# Side-Chain Requirements for a Minibinder to Ribosomal Protein S16

A phenylalanine projects from a helix of the Lotharella 40S ribosomal protein S16, with a tyrosine one turn away and aliphatic and charged residues on either side. This surface is the site for an 83-residue minibinder.

Target sequence: MNFQTHGREKNSHAISTCTKGRFSLKVNGFSVNQIKPNIIRDKILEPFYILGVDKKIPLKIKIYVKGGGQVSRIYAIRQALSKSLLYYFKKFSDLIYQFQIKYKFLKFDKNLLYNSHKFKEPKKFGGKGARARFQKSYR

Starting binder: SSAELRRTVRELQRELVELEEEFLENFDLGENERIYELLMRALQVNRRAIAKVKRGDEAAARRLVRQVRRLKRAVKREMRRNQ

Modelled complex:
């Protein structure tokens, strides 16, 4: 088994590469247990806490992250991990369980799976009659 | 017939997945949990219908298909009400 998922937050990009094996989680070559302070490590591990899964999932997870600031990198890593877990259970569980995982993730934080910019901004005009003067514009 | 029922339950599954995608595109799950729960229930009932088709129990499968259709209509109704 070998698959990749991608997480993104602003200019930060994380790629999660998962292979079969005894559970491990590394970020840029370092074990997640080496990440300090603990609040940052726990933020990264939120997908595991939300699902209540034992860390005995038979996956070796290697995450590479680059770009952006420290906070956006953490959110990119978390999203990549969330997608890796969803993909893993998609291959080894039925469709109902997949919906349940999505329910738990998205009820907690939609940014675990999606970026906030999916919504298209409505057309809006100021100053000269809203519809006529500005034409639908992109932000 | 068994073949017709097999096609029906597969089509219903596809429609439920498409409806879930439409829901996630247009609605915040945290504010609309009931709609997503109805979707999950419809999928659960359709899974039972699929099992009945595989066992050749067409009467039970048809009853479950009717229930799936009612749940799907309820999902669509709730989505319209919250649009």
């Amino acid at each position: 088994m070998n698959f990749q998922t991608h997480g993104r937050e602003k200019n930060s990009h994380a790629i999660s590469t998962c292979t079969k094996g005894r559970f491990s989680l590394k970020v840029n070559g370092f074990s997640v247990n080496q990440i300090k302070p603990n609040i940052i490590r726990d933020k990264i591990l939120e997908p595991f806490y939300i699902l209540g899964v034992d860390k005995k999932i038979p996956l070796k997870i290697k995450i590479y992250v680059k770009g952006g600031g420290q906070v956006s990198r953490i959110y990119a890593i978390r999203q990549a991990l969330s997608k890796s877990l969803l993909y893993y259970f998609k291959k080894f569980s039925d469709l109902i369980y997949q919906f349940q995982i999505k329910y738990k993730f998205l009820k907690f934080d939609k940014n675990l799976l999606y970026n906030s910019h999916k919504f298209k901004e409505p057309k809006k005009f100021g100053g000269k009659g809203a519809r006529a003067r500005f034409q639908k514009s992109y932000r | 017939s068994s073949a017709e029922l097999r096609r029906t339950v597969r089509e219903l599954q596809r429609e439920l997945v498409e409806l879930e995608e439409e829901f996630l595109e247009n609605f915040d799950l945290g504010e609309n949990e009931r709609i997503y729960e109805l979707l999950m229930r419809a999928l659960q009932v359709n899974r039972r219908a699929i099992a009945k088709v595989k066992r050749g129990d067409e009467a039970a499968a048809r009853r479950l298909v009717r229930q799936v259709r009612r749940l799907k209509r309820a999902v669509k109704r709730e989505m319209r009400r919250n649009q």

That phenylalanine is Phe99. The binder's first helix lies along target Leu95, Phe99, Lys102 and Leu106, a loop passes over target Tyr103, and the second helix runs back from target Lys107 to Asp94. All structures and outcomes here are computed predictions of binding, not measurements. Each round makes one binder mutation in the best design so far, and only improvements are carried forward.

## 1. Leu24Phe

Leu24Phe, in the first helix, scores far below the starting design. The leucine rests against target Leu106, whereas the variant cannot be placed reliably on the target. Both side chains are hydrophobic, so the larger, flatter ring may simply fit poorly.

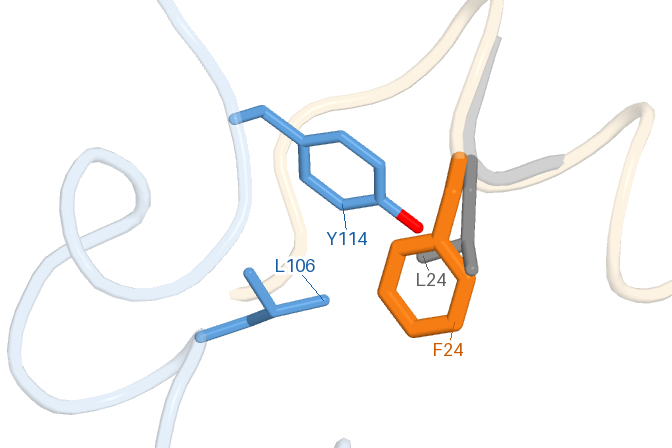
Leu24Phe is overlaid on the earlier pose near target Leu106 and Tyr114, with the old side chain gray, the new one orange and target residues blue. Only one of the repeated predictions is pictured each time, with dashes for its possible hydrogen bonds; the description keeps to bonds found in a majority of the models.

## 2. Glu33His

The calculation strongly disfavors Glu33His, in the second helix. Glutamate lies against target Tyr103 and Lys107 and forms a salt bridge with the lysine. Histidine, which is mostly neutral, leaves the binding mode uncertain, plausibly because that charge pair is gone.

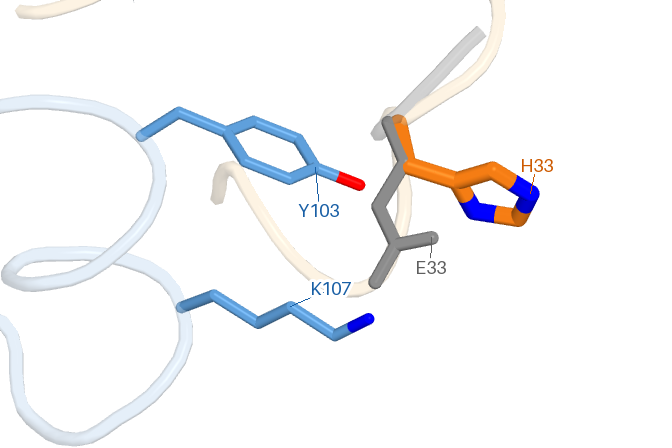
Glu33His is laid onto the earlier pose beside target Tyr103 and Lys107.

## 3. Tyr36Phe

Tyr36Phe ranks far lower than the starting design. This second-helix tyrosine meets the rings of target Phe99 and Tyr103. Removing only its hydroxyl leaves no dependable model of the complex, which suggests a polar role that ring packing alone does not explain.

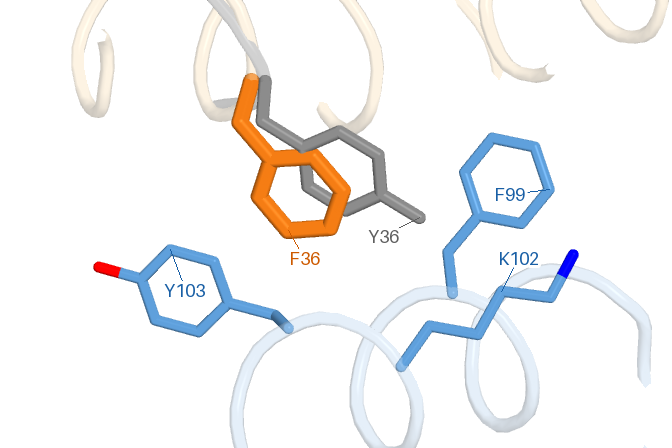
Tyr36Phe appears on the earlier pose with target Phe99, Lys102 and Tyr103.

## 4. Tyr36Glu

Tyr36Glu is predicted to destabilize the complex severely. A carboxylate replaces the ring that lay against target Phe99 and Tyr103, and no convincing arrangement emerges. Polarity alone apparently cannot stand in for tyrosine, and burying a charge among aromatic rings is generally costly.

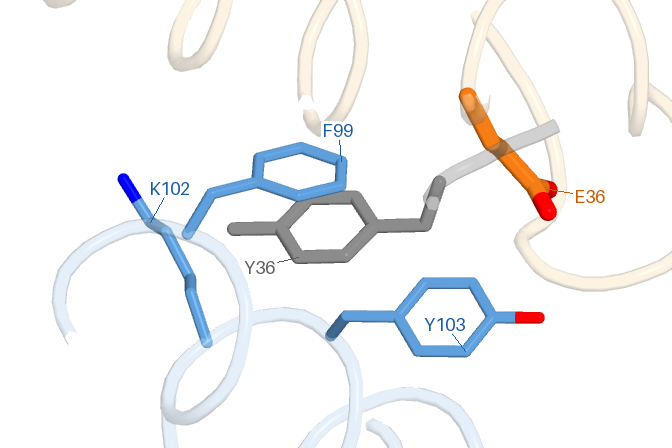
Tyr36Glu is shown with target Phe99, Lys102 and Tyr103.

## 5. Asp28Asn

The loop mutation Asp28Asn scores below the starting design. Aspartate only grazes target Lys110; asparagine makes no lasting contact, and the binder shifts. Since the two are similar in shape, the loss may reflect a weaker long-range attraction to the lysine.

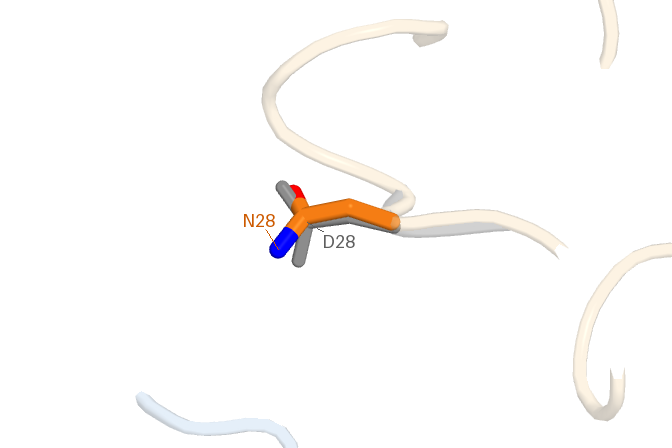
Asp28Asn is shown with the old binder laid onto the new pose and no target residue near enough to draw.

## 6. Tyr36Leu

With Tyr36Leu, the design ranks far lower. Leucine could offer hydrophobic surface to target Phe99 and Tyr103, as tyrosine does, yet the variant finds no well-defined position. Together, the phenylalanine, glutamate and leucine results suggest that ring and hydroxyl are needed in combination.

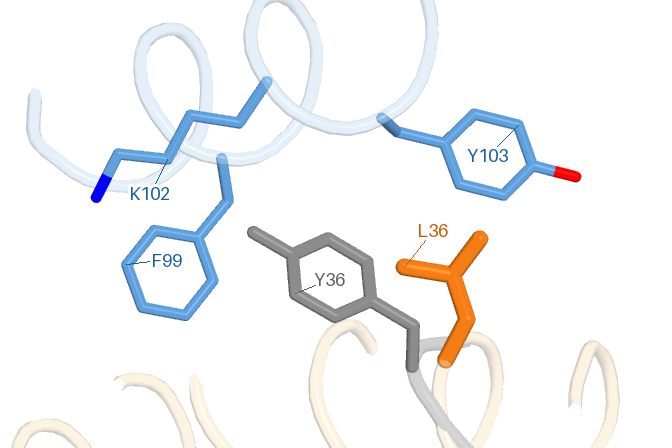
Tyr36Leu is overlaid on the earlier pose near target Phe99, Lys102 and Tyr103.

## 7. Arg47Pro

Arg47Pro is heavily disfavored by the calculation. The arginine forms a salt bridge with target Asp94 and leans on Ile96, while the variant has no reliable docking geometry. Proline removes the charge and probably distorts the second helix, and this round cannot separate those effects.

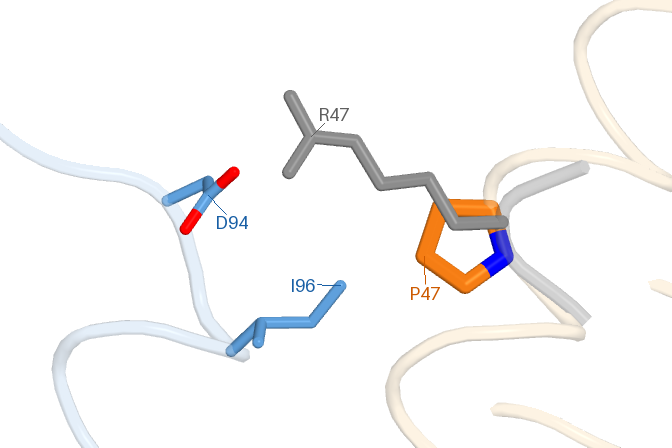
Arg47Pro is laid onto the earlier pose beside target Asp94 and Ile96.

## 8. Leu43Glu

Leu43Glu scores far below the starting design. From the second helix, leucine nestles among target Leu95, Ile96 and Phe99. With glutamate the modelled complex becomes uncertain, probably because this nonpolar patch offers a carboxylate nothing in exchange for its lost water.

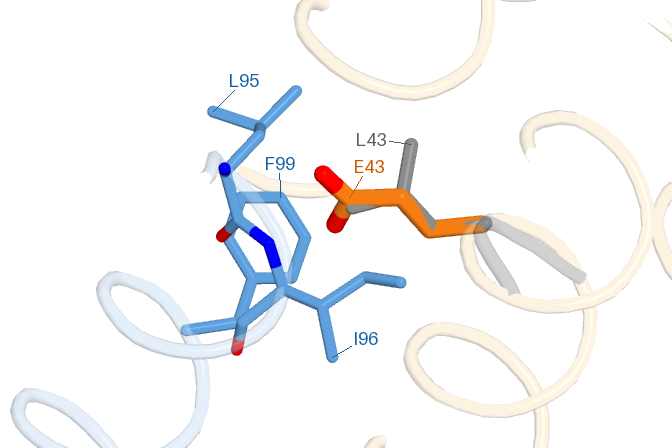
Leu43Glu appears on the earlier pose with target Leu95, Ile96 and Phe99.

## 9. Gly30Lys

Gly30Lys, in the loop, ranks higher than the starting design and becomes the best design so far. Glycine has no persistent target contact, whereas lysine brushes target Leu106, Lys107 and Phe108. The binder shifts, and its Glu37 gains packing against target Tyr103. Because the lysine's own contacts are so light, the benefit may come from a less flexible loop or from the adjusted fit.

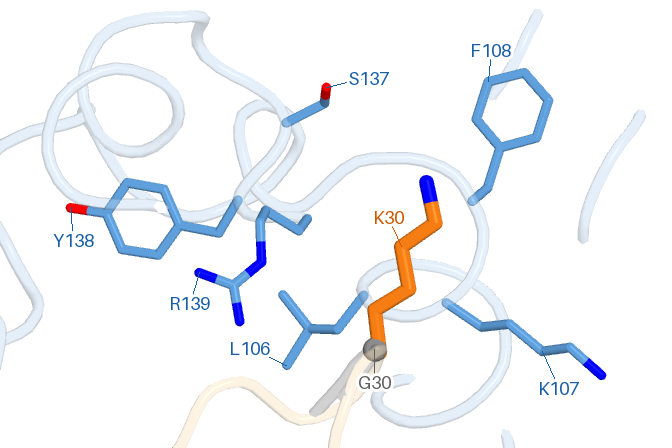
Gly30Lys is shown near target Leu106, Lys107 and Phe108, with the old binder laid onto the new pose.

## 10. Leu39Ile

Added to the Gly30Lys design, Leu39Ile is predicted to destabilize the complex greatly. Neither side chain steadily touches the target, but the binder moves: its Leu24 gains contact with target Leu106, while its Tyr36 loses a hydrogen bond to the backbone of target Phe99. The β-branched isoleucine may disturb the second helix and so act indirectly.

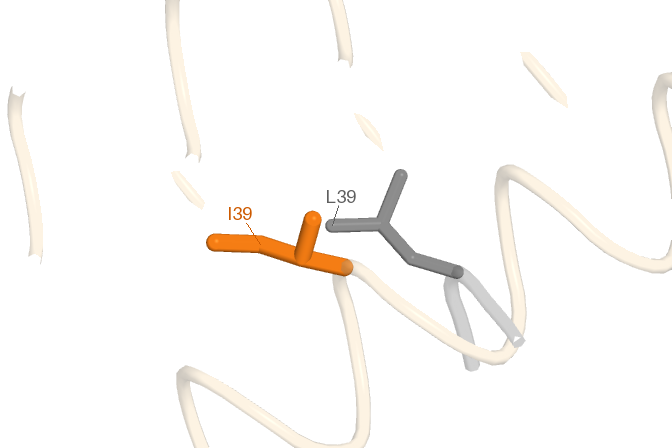
Leu39Ile is shown with no target residue close enough to draw.

## 11. Glu33Leu

Glu33Leu ranks far lower than the best design so far. In a shifted pose, leucine still meets target Tyr103 but loses both the packing and the salt bridge with Lys107. As histidine also fares badly here, the negative charge is the likely requirement.

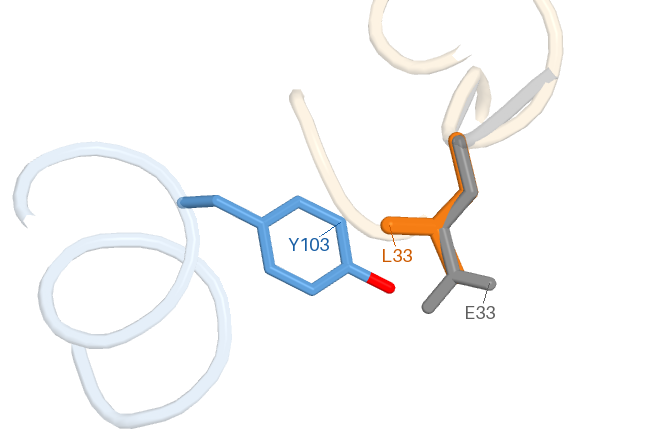
Glu33Leu is shown beside target Tyr103, with the old binder laid onto the new pose.

## 12. Glu31Trp

The calculation disfavors the loop mutation Glu31Trp. Neither residue holds a contact with the target, yet the interface rearranges. Binder Phe23 reaches target Phe99 and Tyr103, and binder Leu24 reaches Phe99. Meanwhile, binder Gln13 leaves target Leu95, and binder Leu29 leaves target Tyr103 and Leu106. The new packing seems not to repay these losses.

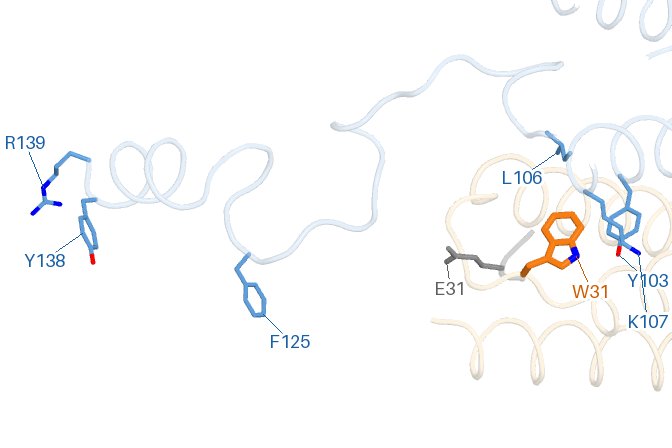
Glu31Trp is shown with target residues including Tyr103, Leu106 and Lys107.

## 13. Gln13Arg

Gln13Arg, in the first helix, scores far below the best design so far. Glutamine lies against target Leu95, and the arginine variant yields no trustworthy placement. A longer, charged side chain may suit this hydrophobic neighbor poorly, although so modest a contact hardly explains the size of the drop.

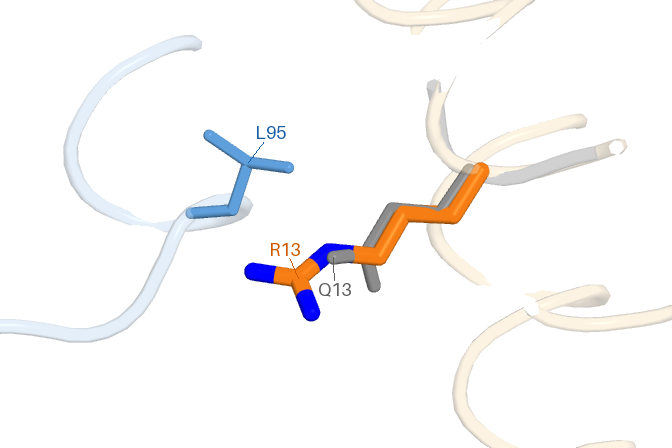
Gln13Arg is overlaid on the earlier pose beside target Leu95.

## 14. Met40Thr

A large destabilization of the complex is predicted for Met40Thr. The flexible methionine spreads from the second helix across target Phe99, Gln100 and Tyr103, whereas the variant's position is unresolved. Threonine is probably too short to cover this surface, and it is also a poorer helix former.

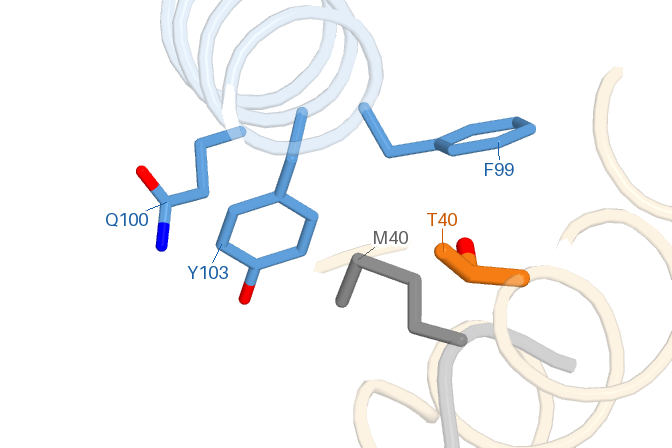
Met40Thr is shown with target Phe99, Gln100 and Tyr103.

## 15. Gln44Tyr

Gln44Tyr, one turn further along, ranks far lower. Glutamine sits against target Ile96, and with tyrosine no clear binding mode remains. An aromatic ring can pack well on isoleucine, so the difficulty may be its bulk and rigidity in this space.

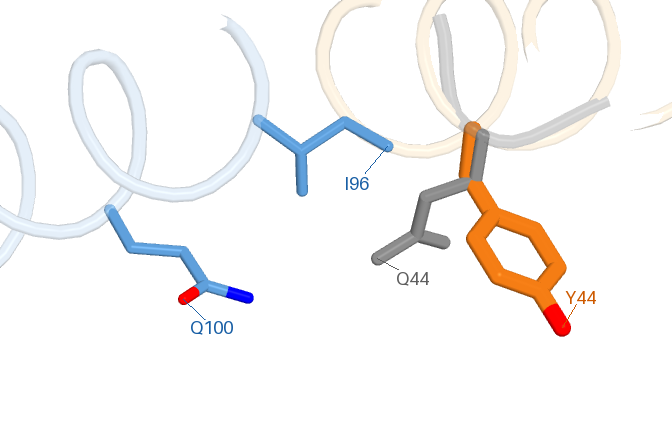
Gln44Tyr is laid onto the earlier pose near target Ile96 and Gln100.

## 16. Glu20Ala

Glu20Ala, in the first helix, scores above the best design so far and is carried forward with Gly30Lys. Alanine keeps the contact with target Phe99 but gives up the salt bridge to Lys102. As the binder resettles, its Phe23 meets target Tyr103, and its Leu24 meets target Phe99 and Lys102.

There are other costs: target Tyr103 loses packing from binder Glu33 and a hydrogen bond from binder Glu37, and binder Tyr36 no longer bonds to the backbone of target Phe99. A plausible reading is that the small, helix-favoring alanine lets the first helix pack more closely, outweighing the lost interactions.

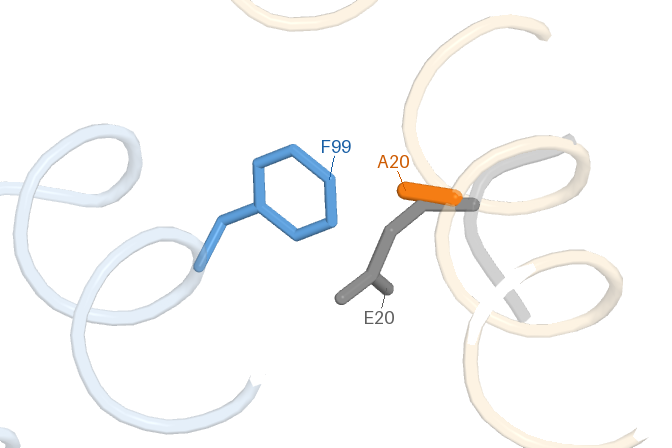
Glu20Ala is shown beside target Phe99, with the old binder laid onto the new pose.

## 17. Lys30Glu

Lys30Glu ranks about level with the best design so far, so lysine stays. Both side chains rest against target Lys107, and glutamate forms no salt bridge with it. This indifference to charge suggests that the earlier gain at this position owes more to replacing glycine than to adding a positive group.

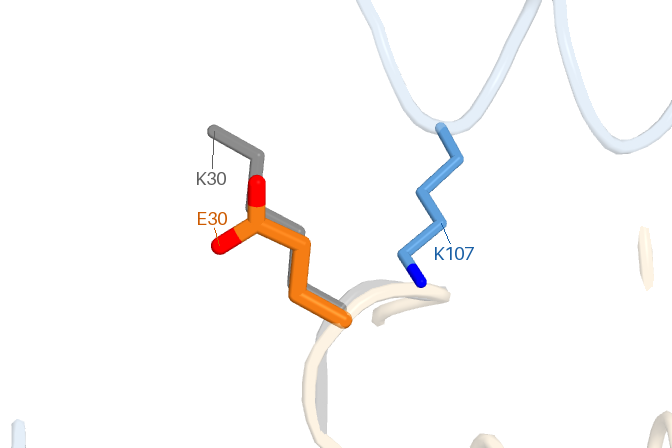
Lys30Glu is shown beside target Lys107, with the old binder laid onto the new pose.

## The resulting design and the target's preferences

The best design overall combines Gly30Lys and Glu20Ala. It ranks far higher than the starting design, and its interface is predicted with confidence.

Final binder: SSAELRRTVRELQRELVELAEEFLENFDLKENERIYELLMRALQVNRRAIAKVKRGDEAAARRLVRQVRRLKRAVKREMRRNQ

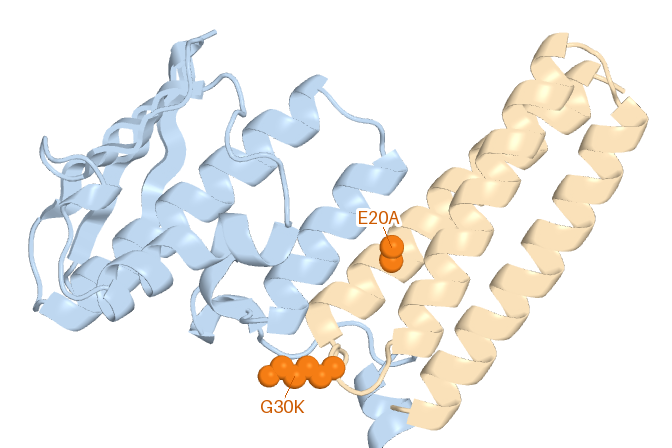
The whole final complex shows the target in pale blue and the binder in pale orange, with the Glu20Ala and Gly30Lys side chains as orange spheres.

The predictions favor a binder that wraps target Phe99 and its neighbors in closely fitted, largely hydrophobic side chains. Binder Phe23, Leu24, Tyr36, Leu39, Met40 and Leu43 surround that ring, while Val17 covers target Leu95 and Leu29 covers target Tyr103 and Leu106. Among the residues compared, the calculation prefers leucine at binder positions 24, 39 and 43, tyrosine at 36, methionine at 40 and glutamine at 13 and 44.

Salt bridges flank this core, from binder Glu33 to target Lys107 and from binder Arg47 to target Asp94, and the predictions favor keeping both. At binder position 20, however, they prefer a small alanine to a salt-bridging glutamate. At position 30, they favor lysine over glycine, with glutamate serving about as well as lysine.

The changes to avoid in the binder, by the same predictions, are added bulk at 13, 24, 31 or 44, negative charge at 36 or 43, loss of the Tyr36 hydroxyl, β-branching at 39 or 40, proline at 47, and removal of the acidic group at 28 or 33.